# Reading a nanobody interface on Aeropyrum thioredoxin

The target, thioredoxin from Aeropyrum: MSLSYVKEGLAVLEDGRLIYITPEEFRQLLQGDAILAVYSKTCPHCHRDWPQLIQASKEVDVPIVMFIWGSLIGERELSAARLEMNKAGVEGTPTLVFYKEGRIVDKLVGATPWSLKVEKAREIYGGEGHHHHHH

The starting nanobody: QVQLVESGGGLVQAGGSLRLSCAASGFTVEDNFFYWYRQAPGKEREWVAAIYGSKGYIRYADSVKGRFTISRDNAKNTVYLQMNSLKPEDTAVYYCNVGMQDEDDNPVRYWGQGTQVTVSA

Folding the sequences together gives this model.
């Protein structure tokens, strides 16, 4: 689905599907391992990047916690997201902010291929390598 | 219709264990966000644990980390809270809650009726 048709708000992106959440749930998810994704409906780079984020969401093993910004955004949603954006120094869109155990550890700014998004996630959260092996 | 039924509460001595269940009907647990909350007498309801999405992302409140384990069984359409090393401070009514979306993608929340957990010294 094109970003043009996506509802503004706070959501989790899982396997290309958006599940909208409250500000409280948004904060709870960012207390652990998660990726905050800051996207704007009026940003051309966000529109170009959207298919890459959707594809990355099918490969990463941590929740992608979305802030989808636009002119209809609610005050409570905006307030919750701005707090996190200020902590991370987010000044533009699209931006991915990487949280590990609730601490901001890295950012990925701008439109990037889905493979780079996944590669960064794997560096930070560790691979889902085969640690168990049956004979 | 959406329905959540908690069970497994009871009276237990400190240090003991209980397993709470939240049986869901009218939807599939795999596709939704599940929470356990609790409310002690005279206190506000507080979040305890959550399991999110089809990949099963898990979060815990600091007060229960290492003692409580949330899980789900998709075949039984049920979410569990295994509570170990119980303390008198864990005494509360425990509620399960599911996060869903309406036709306009607005968050909608459904609550169970709760199950009492009492931990004696």
């Amino acid at each position: 689905m094109s970003l043009s048709y996506v509802k503004e708000g706070l959501a989790v992106l899982e396997d290309g599907r958006l599940i909208y959440i409250t500000p409280e749930e948004f904060r709870q998810l960012l207390q652990g391992d998660a990726i905050l994704a800051v996207y704007s409906k009026t940003c051309p780079h966000c529109h170009r990047d959207w298919p890459q984020l959707i594809q990355a969401s099918k490969e990463v093993d941590v929740p992608i916690v979305m802030f989808i910004w636009g002119s209809l955004i609610g005050e409570r949603e905006l307030s919750a997201a701005r707090l996190e954006m200020n902590k991370a120094g987010v000044e533009g869109t699209p931006t991915l902010v990487f949280y590990k155990e609730g601490r901001i550890v890295d950012k990925l700014v701008g439109a990037t291929p889905w493979s780079l998004k996944v590669e960064k996630a794997r560096e930070i959260y560790g691979g889902e390598g085969h640690h168990h092996h049956h004979h | 219709q959406v329905q959540l039924v908690e069970s497994g509460g009871g009276l237990v001595q400190a240090g003991g264990s209980l397993r709470l269940s939240c049986a869901a009907s009218g939807f599939t647990v795999e596709d939704n966000f599940f929470y356990w909350y609790r409310q002690a007498p005279g206190k506000e309801r507080e979040w305890v644990a959550a399991i999110y999405g089809s990949k099963g992302y898990i979060r815990y409140a600091d007060s229960v980390k290492g003692r409580f384990t949330i899980s789900r069984d998709n075949a039984k359409n049920t979410v569990y809270l295994q509570m170990n090393s119980l303390k008198p401070e864990d005494t509360a009514v425990y509620y399960c809650n599911v996060g869903m979306q309406d036709e306009d993608d607005n968050p909608v929340r459904y609550w169970g009726q709760g199950t009492q957990v009492t931990v004696s010294a």

The target site spans strand residues (Val12, Glu14, Ile19, Tyr20), a helix (Glu24, Glu25, Gln28, Leu29) and loops that include Asp15, Asp33 and Asp61 to Pro63. It mixes acidic side chains with nonpolar patches.

All structures and outcomes here are computed predictions, untested by experiment. Each design makes swaps in the parent, the best nanobody so far. Numbering runs sequentially along each chain, without an antibody scheme.

## 1. Tyr35Ser/Gln101Val

Binder Tyr35 (CDR1) hydrogen-bonds to and rests against target Glu25, while binder Gln101 (CDR3) touches target Ile19 and Tyr20 and bonds to the Tyr20 backbone. What do smaller side chains do here?

The pair is predicted to be harmless, and the parent stays. Serine keeps the Glu25 bond and valine still touches Tyr20. Binder Phe33 gains contact with the target helix, perhaps offsetting the losses.

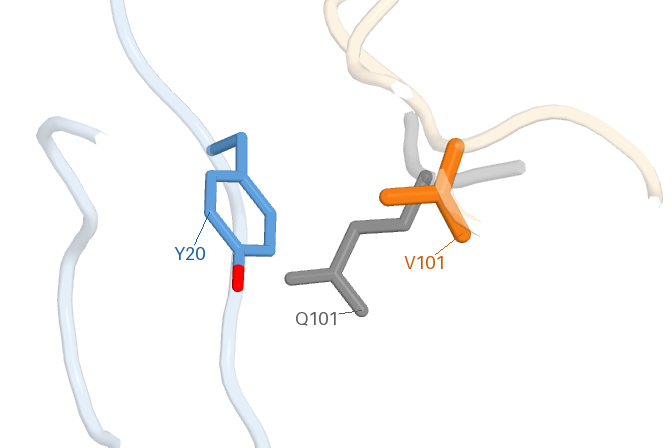
Gln101Val near target Tyr20, with the old binder overlaid on the new pose: old side chain gray, new orange, target residues blue. Dashes in these pictures mark polar contacts in a single prediction; a bond that most other predictions lack is treated as absent in the text.

## 2. Lys55Leu

Binder Lys55 (CDR2) forms a salt bridge with target Asp15 and hydrogen bonds involving target Glu14 and Val60. How does leucine compare?

It ranks worse, and no reliable pose emerges. An uncharged side chain probably suits this acidic patch poorly.

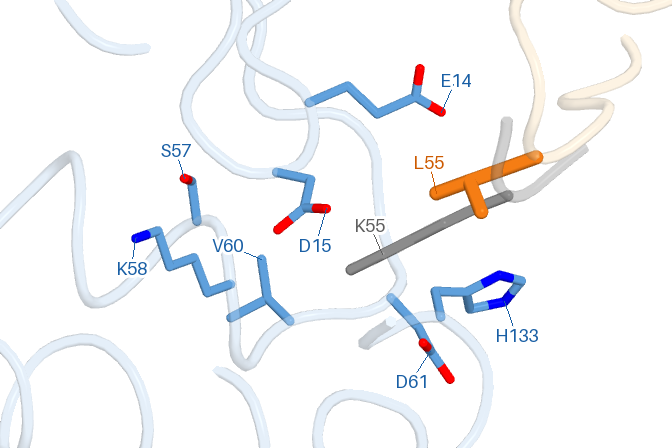
Lys55Leu with target Glu14, Asp15, Val60 and Asp61.

## 3. Arg59Tyr

Binder Arg59 (CDR2) bonds to the backbone of target Leu29 and Asp33 and lies against Leu29 and Gly32. What happens with an aromatic ring?

The ranking holds about level, so arginine stays. Tyrosine loses the backbone bonds but still covers Leu29. New contacts from binder Tyr52 and Tyr57 to target Val12 and Glu14, respectively, may compensate.

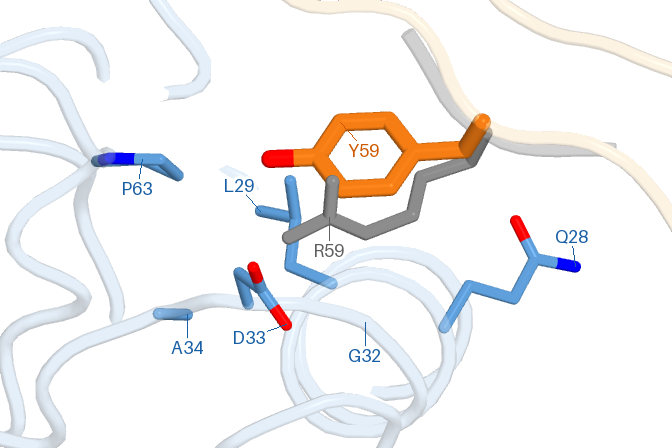
Arg59Tyr with target Leu29, Gly32 and Asp33.

## 4. Tyr57Asp

Binder Tyr57 (CDR2) rests on target Val62 and Pro63. What does aspartate do in its place?

This swap is expected to hurt, and it leaves the pose uncertain. Aspartate likely covers too little of that nonpolar surface, while bringing negative charge near target Glu14 and Asp61.

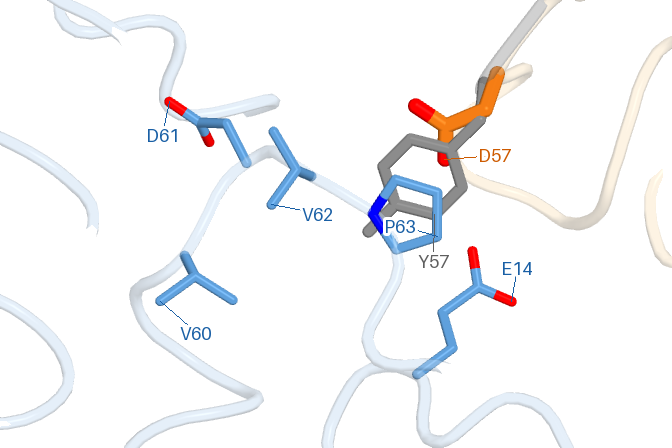
Tyr57Asp with target Glu14, Asp61, Val62 and Pro63.

## 5. Gly99Arg

Binder Gly99 (CDR3) has no consistent contact with the target. What follows from adding a long, positive side chain?

Computed binding goes up, and this design becomes the parent. Arg99 forms a salt bridge with target Glu25 and bonds to the target Tyr20 backbone. These links apparently outweigh some lost packing by binder Gln101 and Pro107.

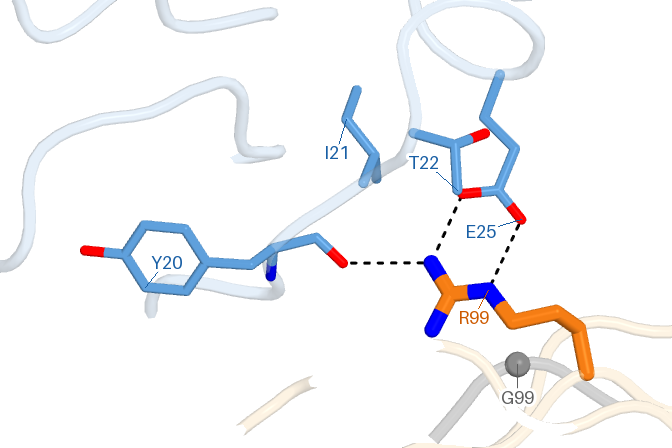
Gly99Arg with target Tyr20, Thr22 and Glu25.

## 6. Tyr52Phe/Lys55Leu

Binder Tyr52 (CDR2) hydrogen-bonds to target Gln28 and touches Leu29. Binder Lys55 contacts target Glu14 and pairs with Asp15. How do two less polar residues fare?

Together they are predicted to be harmful. The Leu29 and Glu14 contacts survive, but the Gln28 bond and Asp15 salt bridge disappear. Lys55Leu hurt alone earlier, so the cost of Tyr52Phe is unclear.

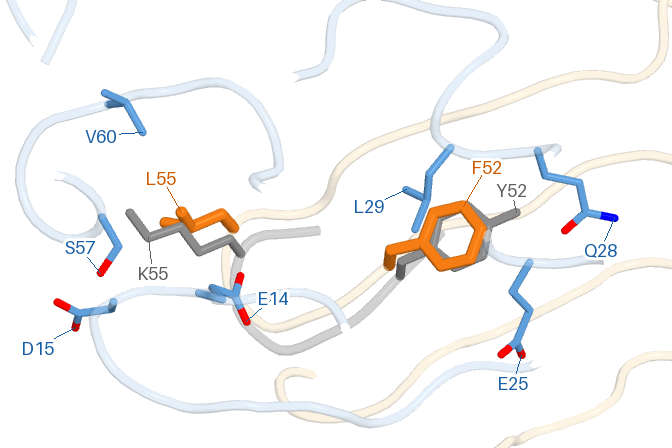
Tyr52Phe/Lys55Leu with target Glu14, Asp15, Gln28 and Leu29.

## 7. Lys55Arg/Asp105Val

Binder Lys55 pairs with target Asp15, and binder Asp105 (CDR3) with target Lys7. What if the first keeps its charge and the second loses it?

Computed binding barely moves, and the parent is retained. Arg55 bridges to both Asp15 and target Asp61, while Val105 only grazes Lys7. A gain and a loss may cancel, though neither swap is tested alone.

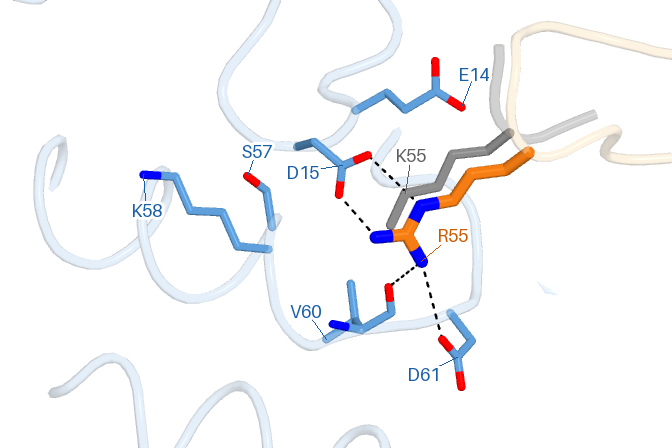
Lys55Arg with target Glu14, Asp15, Val60 and Asp61.

## 8. Ser54Glu

Binder Ser54 (CDR2) hydrogen-bonds to target Glu14 through both side chain and backbone. How does an acid behave here?

It is predicted to be harmless, but is not carried forward. Glu54 keeps the backbone bond and gains a salt bridge to target Arg17, plausibly balanced by repulsion from Glu14.

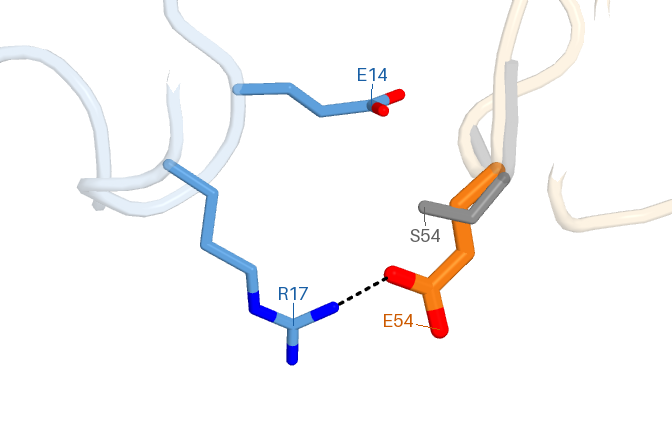
Ser54Glu with target Glu14 and Arg17.

## 9. Arg59Gln

In this parent, binder Arg59 bonds to the backbone of target Gln28, Leu29 and Asp33 and packs along Gln28, Leu29 and Gly32. What changes with a neutral amide?

The design ranks far worse. Glutamine holds only Leu29, and binder Tyr52 loses its Gln28 bond. Since tyrosine was tolerated in the earlier parent, lost bulk may matter alongside lost bonds.

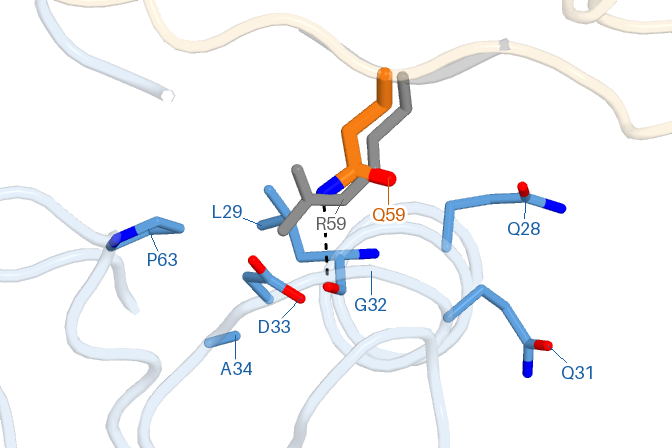
Arg59Gln with target Gln28, Leu29, Gly32 and Asp33.

## 10. Arg59Lys

Binder Arg59 points its charged tip at the target backbone around Leu29 and Asp33. How does another positive residue compare?

Computed binding goes down sharply, with no dependable pose. Charge alone seems insufficient: lysine lacks the broad, flat end that arginine and tyrosine share.

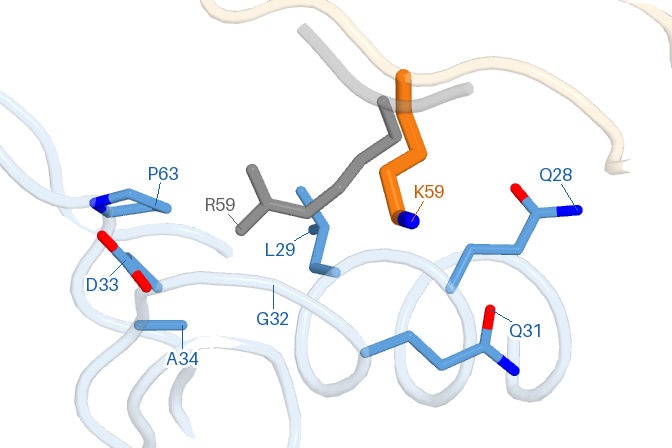
Arg59Lys with target Gln28, Leu29, Gly32 and Asp33.

## 11. Arg59Glu

Binder Arg59 donates hydrogen bonds to that same stretch of target backbone. What does reversing its charge do?

The swap is expected to hurt badly, and the binder cannot be placed with confidence. Glutamate offers neither donors for backbone carbonyls nor a large packing face, and target Asp33 may repel it.

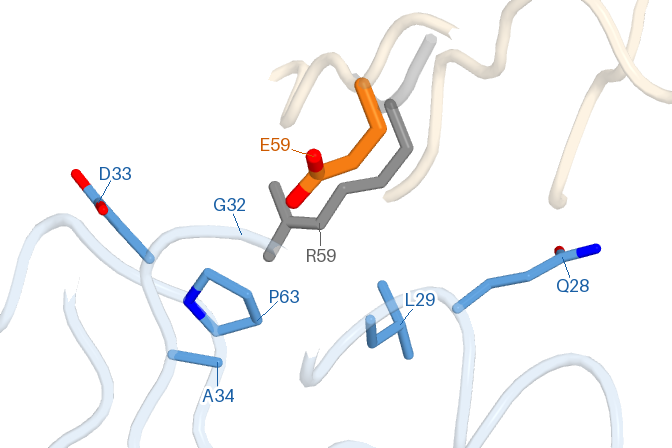
Arg59Glu with target Gln28, Leu29, Gly32 and Asp33.

## 12. Gly53Ala/Tyr57Trp

Binder Gly53 (CDR2) just brushes target Glu14, and binder Tyr57 lies on target Val62 and Pro63. What comes of enlarging both?

The pair is predicted to be helpful and becomes the parent. Ala53 lightly touches Glu14 and target Ile19, while Trp57 occupies the same patch as tyrosine. Fuller coverage could explain the gain, but the contacts change little and neither swap can be credited alone.

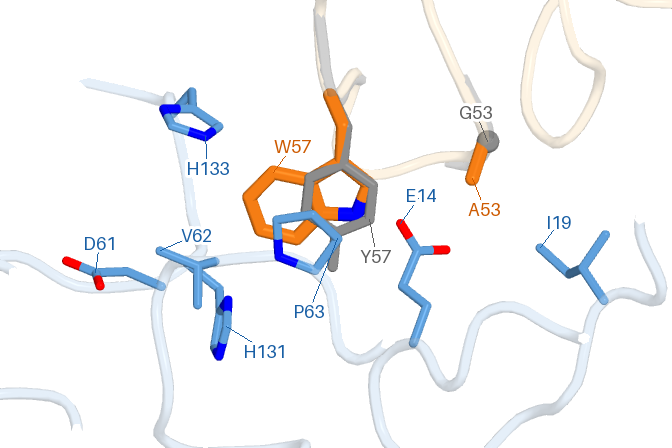
Gly53Ala/Tyr57Trp with target Glu14, Ile19, Val62 and Pro63.

## 13. Arg99Gln

Binder Arg99 links to target Glu25 and the Tyr20 backbone. How does a shorter, uncharged residue do?

It ranks worse. Glutamine hardly reaches either partner, and new contacts elsewhere, including binder Tyr37 to target Glu24, do not make up the difference. Arginine's reach and charge probably both count.

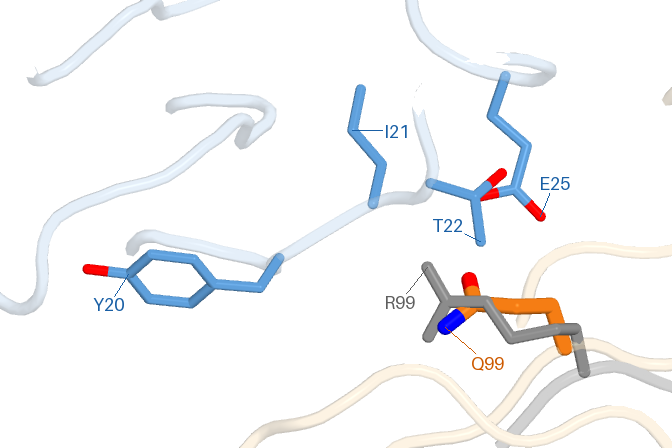
Arg99Gln with target Tyr20 and Glu25.

## 14. Arg59Lys

Binder Arg59 still bonds to the backbone of target Gln28, Leu29 and Asp33. How does lysine fare with Ala53 and Trp57 in place?

It is again predicted to be very harmful, yielding no trustworthy pose. The remodelled CDR2 apparently cannot make up for losing arginine's broad tip.

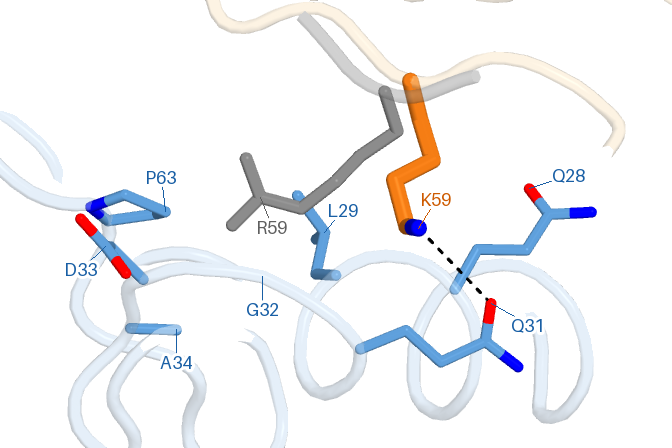
Arg59Lys with target Gln28, Leu29, Gly32 and Asp33.

## 15. Phe33Tyr

Binder Phe33 (CDR1) sits against target Ile19, Ile21 and Glu25. What difference does a hydroxyl make?

Computed binding goes down. Tyr33 retains only the Ile19 contact, suggesting that the polar group fits this largely greasy spot poorly and displaces the ring.

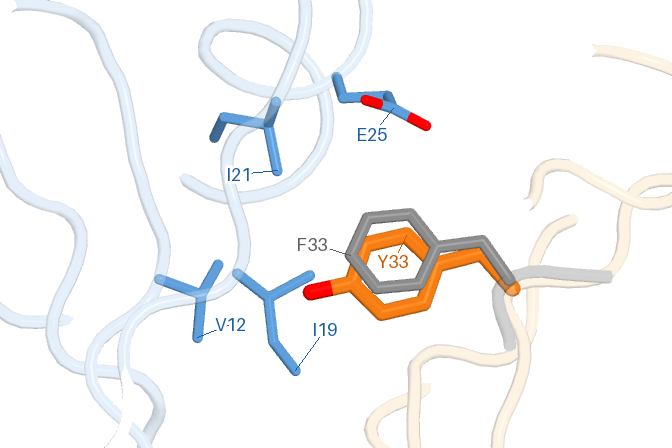
Phe33Tyr with target Ile19, Ile21 and Glu25.

## 16. Gln101Trp

Binder Gln101 now only skims target Ile19 and Tyr20. What does a large aromatic do here?

The design ranks better and takes over as the parent. Trp101 lies against target Tyr20 and Ile21, probably burying more surface than glutamine or valine can. Elsewhere, binder Trp57 gains a bond to target Glu14, and binder Arg109 switches from target Glu25 to Glu24.

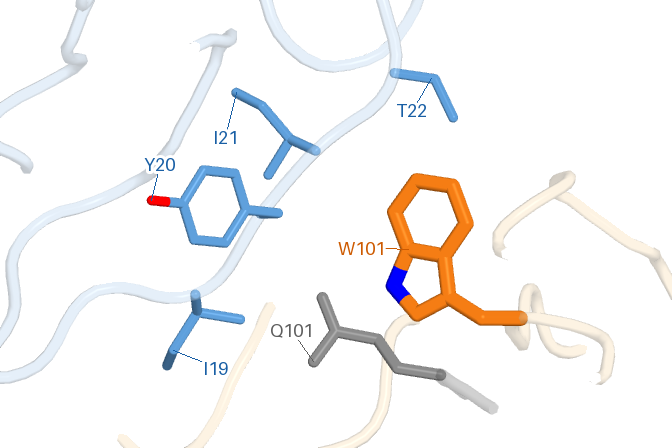
Gln101Trp with target Ile19, Tyr20 and Ile21.

## 17. Ala53Arg/Trp57Ile

Binder Ala53 lightly touches target Glu14 and Ile19. Binder Trp57 bonds to Glu14 and covers target Asp61, Val62 and Pro63. What happens when one grows and the other shrinks?

The combination is expected to hurt. Arg53 pairs with Glu14 but sits near the like charge of target Arg17, and Ile57 touches only Pro63. Binder Ser54 loses its side-chain bond to Glu14, and Trp101 shifts. Either swap could be responsible.

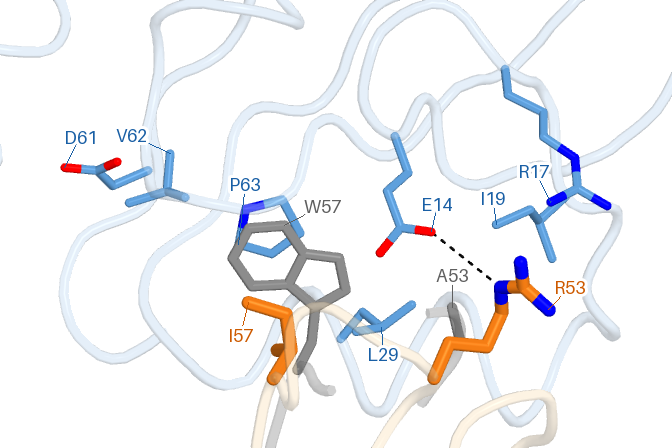
Ala53Arg/Trp57Ile with target Glu14, Arg17, Val62 and Pro63.

## The best design

Design 16 carries Gly53Ala/Tyr57Trp/Gly99Arg/Gln101Trp. It ranks far better than the start, with a confidently predicted interface.

Its sequence: QVQLVESGGGLVQAGGSLRLSCAASGFTVEDNFFYWYRQAPGKEREWVAAIYASKGWIRYADSVKGRFTISRDNAKNTVYLQMNSLKPEDTAVYYCNVRMWDEDDNPVRYWGQGTQVTVSA

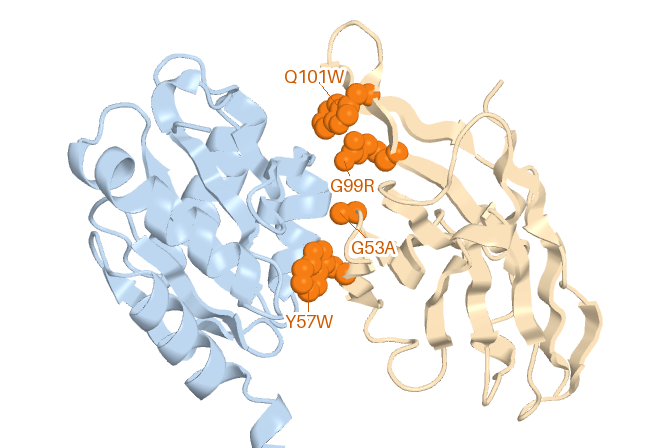
The final complex, with the target pale blue, the binder pale orange and side chains that differ from the start as orange spheres.

## What this target wants

The predictions favor positive side chains facing the target's acids: arginine at binder position 99 for Glu25, and lysine, or possibly arginine, at 55 for Asp15. Position 59 is the most sensitive tested, with arginine gripping the target backbone at Gln28, Leu29 and Asp33. Only tyrosine matched it, in the starting design.

They also favor aromatic cover for nonpolar patches: binder Phe33 on target Ile19 and Ile21, binder Trp101 on target Tyr20 and Ile21, and binder Trp57, introduced with Ala53, on target Val62 and Pro63. Binder Tyr35, Tyr52 and Ser54 add hydrogen bonds to target Glu25, Gln28 and Glu14, respectively.

The predictions argue against lysine, glutamine or glutamate at binder position 59, leucine at 55, aspartate at 57, glutamine at 99, tyrosine at 33, and Arg53 combined with Ile57.